The target is a tetratricopeptide (TPR) repeat protein from Verrucomicrobiota.

Target sequence: MSENEYISELRARWPRGWSSDQPNFEATPETIALADEAVREFPDSPKLWCMRGDLIQLASESCPHSLDDVLACYQRATEIDPQFVEAWESMGHFHSAVLDDEHTAQRFFNEAERLSGHHVA

Starting minibinder: MILREIYREFKELMRELSGANEEERKEVLKEFAGDEEDVEELIEILNSGDERSMVRFLNIFVRIERKKRR

All structures and binding effects described here were computed, and only experiments could confirm them.

The first design put proline in place of Asn59, a residue in the binder's fourth helix that hydrogen-bonded to target Gln57 and lay against His93 and Ala97. Modeling suggested that the binder lost affinity. Proline still touched His93 and Ala97, but it cannot form that hydrogen bond and probably strained the helix. The starting sequence remained the parent.

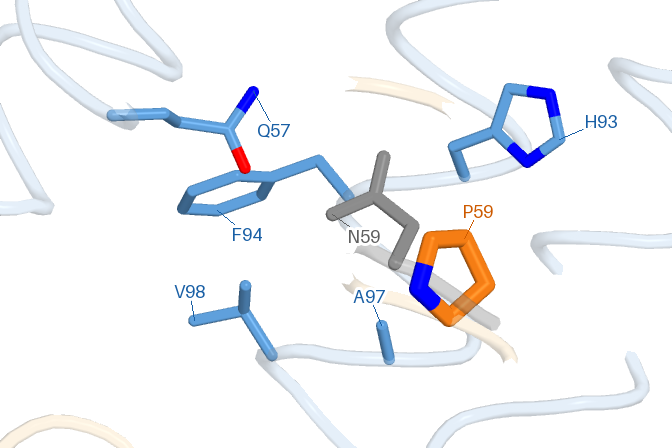
Proline (orange) in place of Asn59 (gray), with target residues including Gln57, His93 and Ala97 in blue. The close-ups each come from a single predicted structure, whose polar contacts are dashed; the text follows the consensus of the predictions, so the two can differ.

The next design had aspartate in place of Ser18 in helix 1 and lysine in place of Leu58 in helix 4, which had touched target Pro23 and Gln57, respectively. The pair left a weaker predicted binder and was dropped. Asp18 still met Pro23, and Lys58 bonded to the Gln57 backbone, but binder Asn59 lost its bond to Gln57. Trading nonpolar packing for a charged group may have been costly.

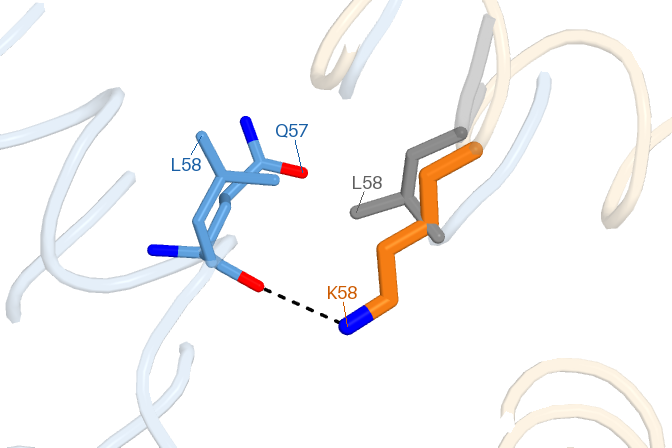
Lysine in place of binder Leu58, beside target Gln57 and Leu58.

Arginine in place of Lys11 in helix 1 came with tyrosine in place of Asn59. The lysine had formed a salt bridge with target Glu26, and the asparagine had bonded to Gln57. This variant's engagement with the target likely intensified greatly, and it became the parent. Arg11 lay against target Ser60 and Glu61, while Tyr59 kept the Gln57 bond and spread over His93, Ala97 and Val98. Binder Leu3 and Tyr7 also joined the interface. Tyrosine plausibly suited a site offering both nonpolar surface and a polar partner, though neither substitution was tested alone.

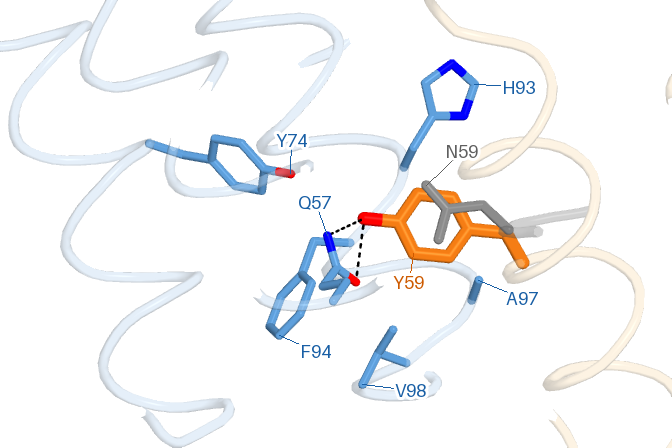
Tyrosine in place of Asn59, among target Gln57, His93, Ala97 and Val98.

Aspartate in place of Arg25 in helix 2 was examined with lysine in place of Glu51, in the loop before helix 4. Arg25 had rested on target Trp18, and Glu51 had formed salt bridges with target Arg11 and Arg16. Predicted binding was diminished, so the parent stayed. Asp25 hydrogen-bonded to Trp18, and Lys51 kept a backbone bond to target Trp14, but the bridges disappeared. Bringing a positive charge toward those arginines was a likely penalty.

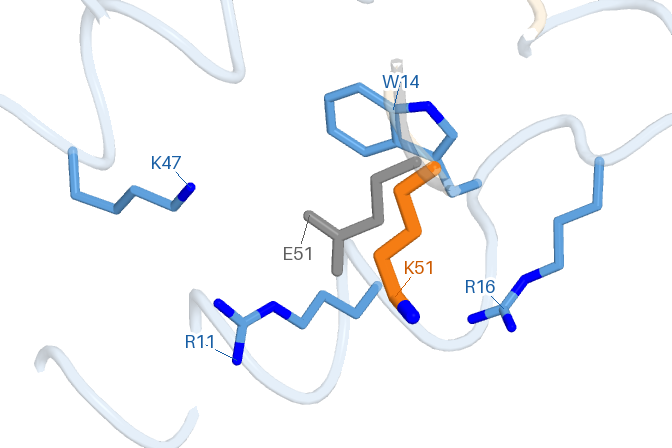
Lysine in place of Glu51, near target Arg11, Trp14, Arg16 and Lys47.

Another design combined leucine in place of Phe10 and phenylalanine in place of Leu17, both in helix 1, with lysine in place of Arg66 in helix 4. The old residues had contacted target Leu58, Phe25 and Asp100, respectively. Probably, this binder held the target far less tightly, and it was discarded. Leu10 had no lasting contact, Phe17 met target Trp18 instead, and Lys66 bonded to the Ala97 backbone without bridging to Asp100. Any of these changes could have contributed.

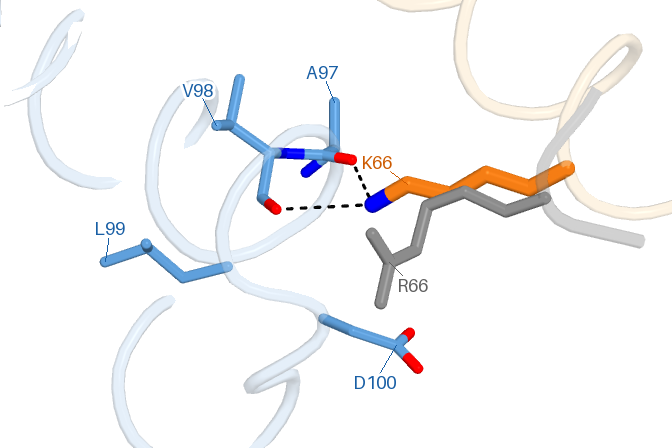
Lysine in place of Arg66, near target Ala97, Val98 and Asp100.

Helix 1 then received alanine in place of Leu3, leucine in place of Arg11 and alanine in place of Leu17. Leu3 had covered target Leu67 and Val98, Arg11 had met Ser60 and Glu61, and Leu17 had touched Phe25. For binding, the design was presumably far inferior to the parent, which stayed. Ala3 hardly reached its partners, Leu11 shifted to target Glu26, and Ala17 met Trp18. The shorter side chains probably covered less of the target.

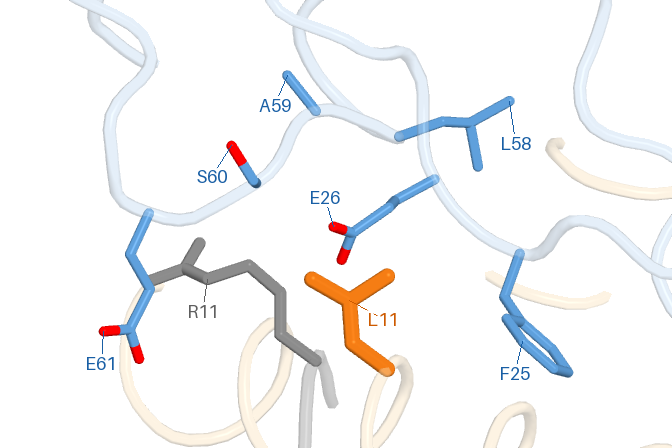
Leucine in place of binder Arg11, near target Glu26, Ser60 and Glu61.

Leucine was next tried in place of Met54, a helix 4 residue nestled among target Pro15, Arg16, Phe25 and Leu58. Modeling suggested a gain in affinity, and this design became the parent. Leu54 kept those neighbors and added target Gly17. A branched, less flexible side chain may have fitted this largely nonpolar hollow more snugly.

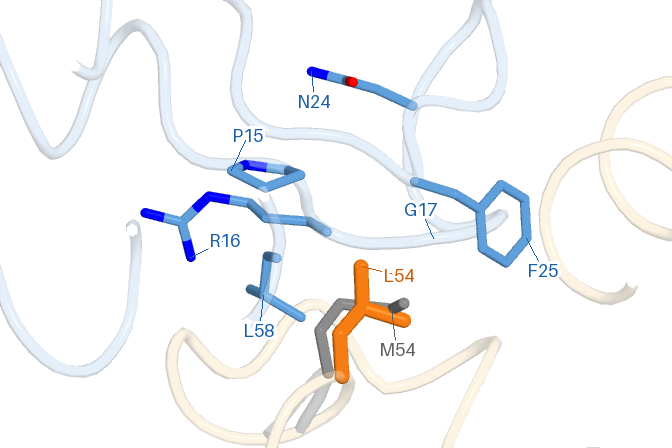
Leucine in place of Met54, among target Pro15, Arg16, Gly17, Phe25 and Leu58.

Isoleucine in place of Arg15 in helix 1 was combined with phenylalanine in place of both Leu54 and Tyr59. Arg15 had bridged to target Glu26 and Glu61, Leu54 had filled the hollow by Phe25, and Tyr59 had bonded to Gln57. The result was a much weaker predicted binder, and it was not kept. Ile15 touched Phe25 but could form no salt bridges, Phe54 lost Phe25, and Phe59 kept its packing but lacked the hydroxyl for Gln57. The lost polar pairings may have mattered, as may the extra bulk at 54.

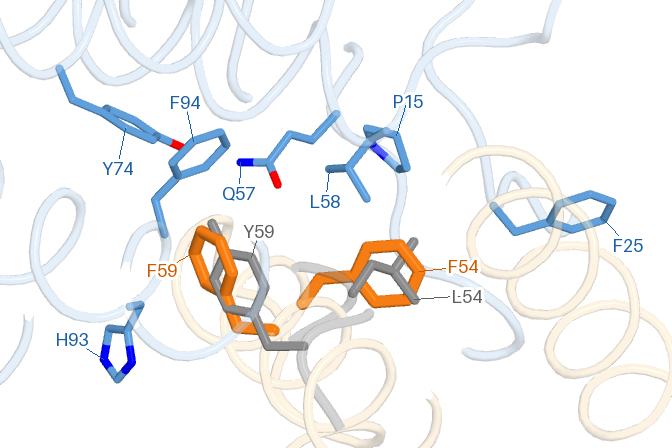
Phenylalanine in place of Tyr59 and Leu54, with target Pro15, Phe25, Gln57, Leu58 and His93.

Isoleucine in place of Leu46 in helix 3 came with glutamine in place of Arg66. Leu46 had lain against target Trp18, with a hydrogen bond between their backbones, and Arg66 had reached Asp100. Engagement with the target likely faded, and the parent was retained. Ile46 still touched Trp18 but lost the backbone bond, perhaps because it branches close to the main chain. Gln66 bonded to the backbone of target Ala97 and Val98 but left Asp100.

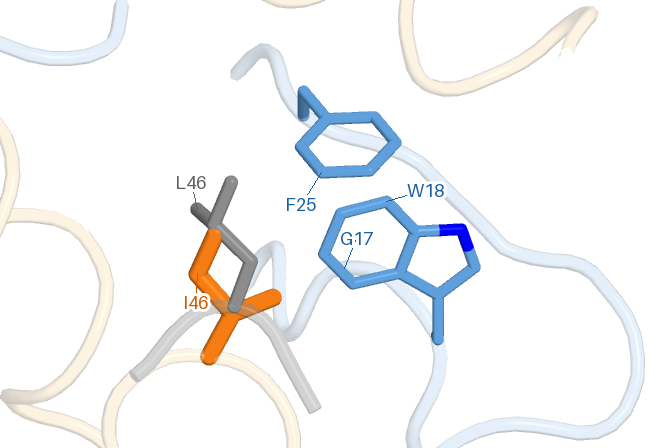
Isoleucine in place of Leu46, beside target Gly17, Trp18 and Phe25.

Glutamate was examined in place of Ser18, which now touched target Phe25. Predicted binding was essentially unaffected, and the parent stayed. Glu18 touched the same ring, and its charge apparently found no partner.

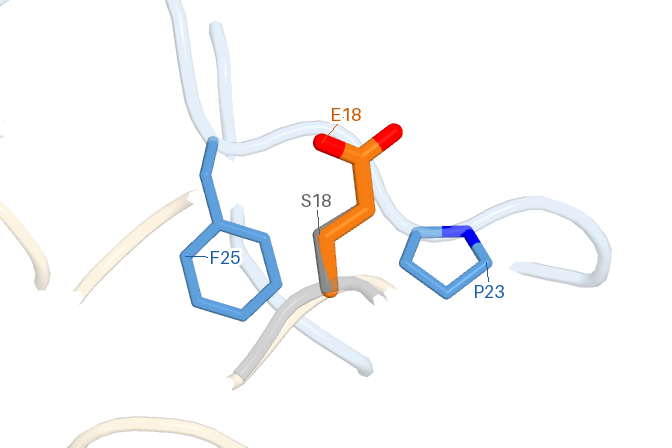
Glutamate in place of Ser18, near target Pro23 and Phe25.

Aspartate then went in place of Leu3, which had rested on target Leu67 and Val98. Probably, this left the binder holding on far less tightly, so it was set aside. Asp3 made no sustained contact, although binder Ile2 picked up Leu67. A short, charged side chain presumably could not replace leucine on this hydrophobic patch.

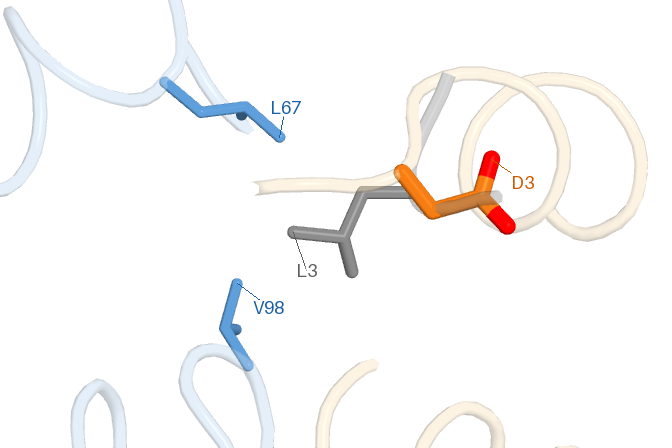
Aspartate in place of Leu3, near target Leu67 and Val98.

The next design had tyrosine in place of Glu51, the partner of target Arg11 and Arg16. As a binder it was presumably inferior to the parent, and it was dropped. Tyr51 lay against target Arg11 and Trp14 and hydrogen-bonded to Lys47, but the salt bridges were gone. Together with the earlier lysine, this suggested that the basic patch preferred a negative charge.

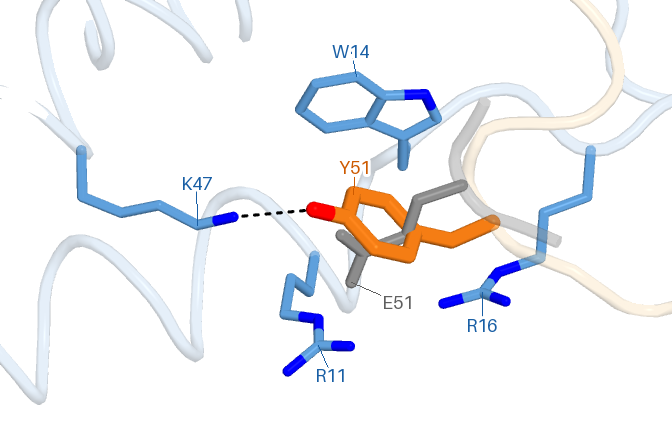
Tyrosine in place of Glu51, among target Arg11, Trp14, Arg16 and Lys47.

Glycine in place of Met1 was combined with alanine in place of Met14 and glutamate in place of Ser18. The terminal Met1 had no regular target contact, while the other two, in helix 1, touched target Phe25. Modeling suggested that the binder gained affinity, and it became the parent. Gly1 stayed clear, Ala14 still met Phe25, and Glu18 reached target Pro23, Asn24 and Phe25. Binder Leu17 and Leu46 also regained Phe25. Since Glu18 alone had been neutral, the smaller Ala14 may have let its neighbors close around the ring, but its effect was not isolated.

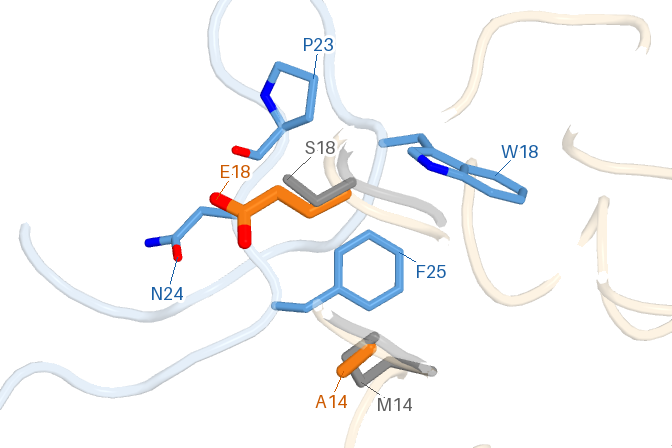
Glutamate in place of Ser18 and alanine in place of Met14, with target Trp18, Pro23, Asn24 and Phe25.

Valine was tried in place of Leu17, which touched target Trp18 and Phe25 and made a backbone hydrogen bond with Trp18. This left a much weaker predicted binder, and the parent stayed. Val17 touched both rings but lost the bond. Being shorter and less suited to a helix, it may have disturbed the local fit.

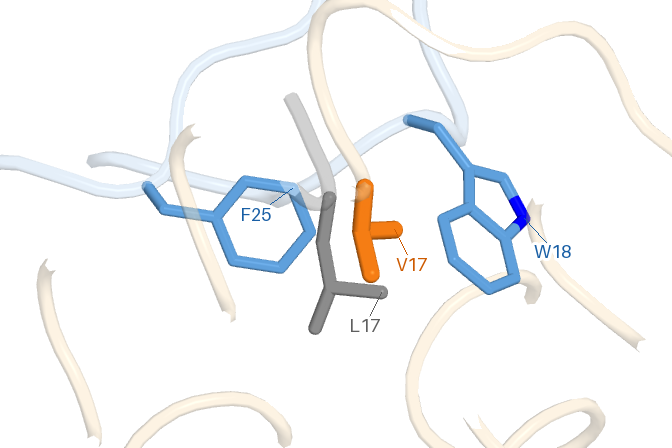
Valine in place of Leu17, beside target Trp18 and Phe25.

Phenylalanine in place of Leu17 was then paired with asparagine in place of Arg66, changing the residues that met target Trp18 and Phe25 and, at the far end, Val98 and Asp100. This variant's engagement likely faded sharply, and it was discarded. Phe17 touched both rings without the backbone bond, and Asn66 bonded to the Ala97 backbone but missed Asp100. Crowding at 17, shorter reach at 66, or both could have been responsible.

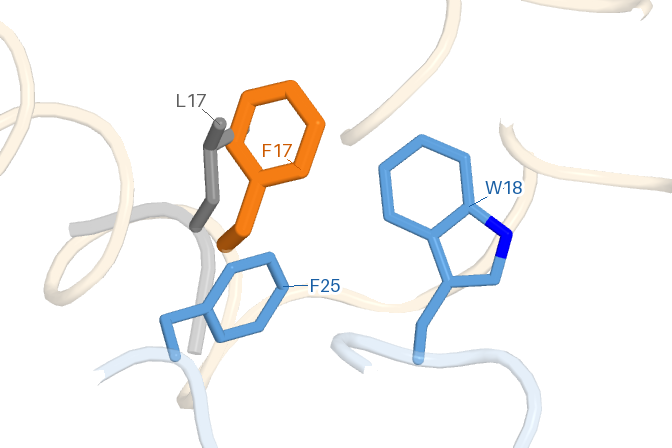
Phenylalanine in place of Leu17, beside target Trp18 and Phe25.

Arginine in place of Glu44 in helix 3 was examined with isoleucine in place of Val55 in helix 4. Glu44 had no consistent target contact, and Val55 lay on target Asp54 and Leu58. Predicted binding was about the same, so the parent was kept. Arg44 remained off the interface, and Ile55 added a contact with target Gln57 that apparently counted for little.

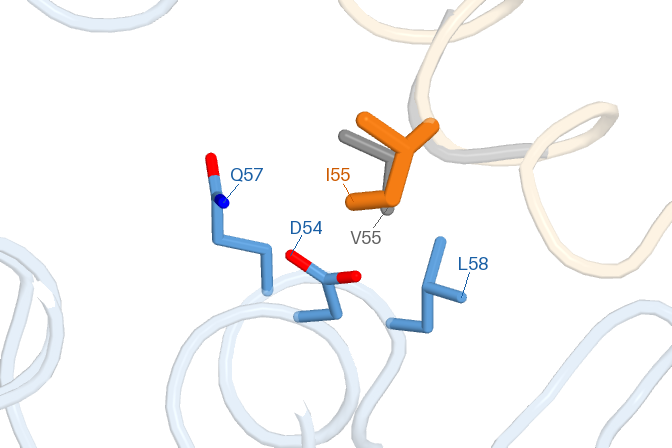
Isoleucine in place of Val55, near target Asp54, Gln57 and Leu58.

Threonine went in place of Leu29, a helix 2 residue that only grazed target Trp18. Probably, the binder held the target far less tightly, and the substitution was dropped. Thr29 made no persistent contact. So small a change in contacts did not explain the loss; leucine may have supported the binder's own fold.

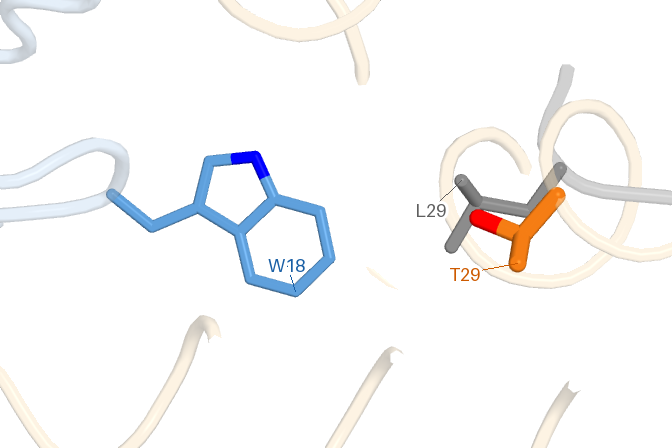
Threonine in place of Leu29, near target Trp18.

Leucine in place of Arg11 was paired with alanine in place of Val62 in helix 4. Arg11 had lain against target Ser60 and Glu61, and Val62 had brushed Ala97 and Val98. The design was presumably far inferior to the parent in binding and was not adopted. The binder shifted on the target: Leu11 only skimmed Phe25, Ala62 skimmed Ala97, Leu3 left its hydrophobic patch, and Tyr7 lost its bond to target Gln57. Arg11 may have helped position helix 1, though Ala62 could have shared the responsibility.

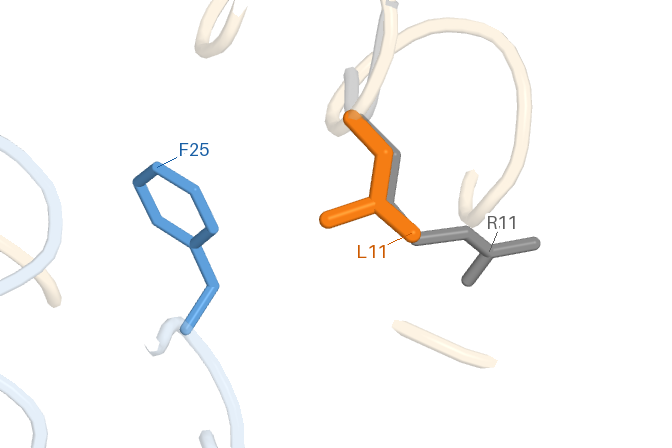
Leucine in place of binder Arg11 near target Phe25, with the old binder laid onto the new pose.

The best design carried Gly1, Arg11, Ala14, Glu18, Leu54 and Tyr59. It was predicted to bind far better than the starting minibinder, with a confidently modeled interface.

Final sequence: GILREIYREFRELARELEGANEEERKEVLKEFAGDEEDVEELIEILNSGDERSLVRFLYIFVRIERKKRR

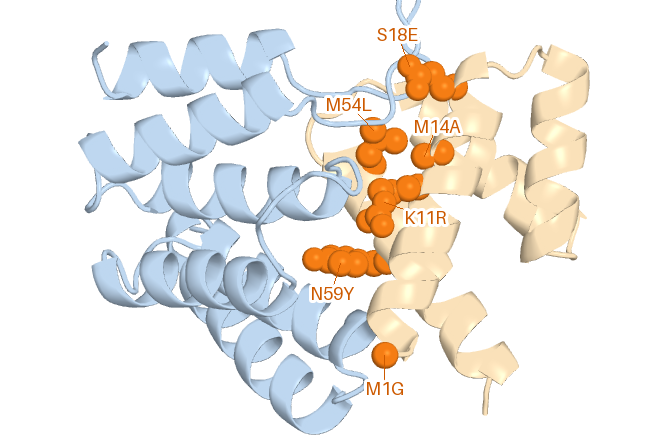
The final complex, with the target in pale blue, the binder in pale orange and the side chains that differ from the start as orange spheres.

The predictions favored a binder that wrapped target Trp18 and Phe25 in well-fitted nonpolar side chains: leucines at 17, 46 and 54, possibly helped by a small residue at 14. They also favored Leu3 on target Leu67 and Val98, and Tyr59 offering a ring to the surface around His93 and a hydrogen bond to Gln57. Among charged residues, they supported Glu51 facing target Arg11, Arg16 and Lys47. Binder arginines at 11, 15 and 66, near target Glu61, Glu26 and Asp100, also appeared worth keeping, although they were only changed in combinations.

Binder positions 18, 44 and 55 seemed to tolerate some change. The predictions disfavored proline at 59, aspartate at 3, loss of the negative charge at 51, and replacing Leu17 or Leu29, even though the latter scarcely met the target.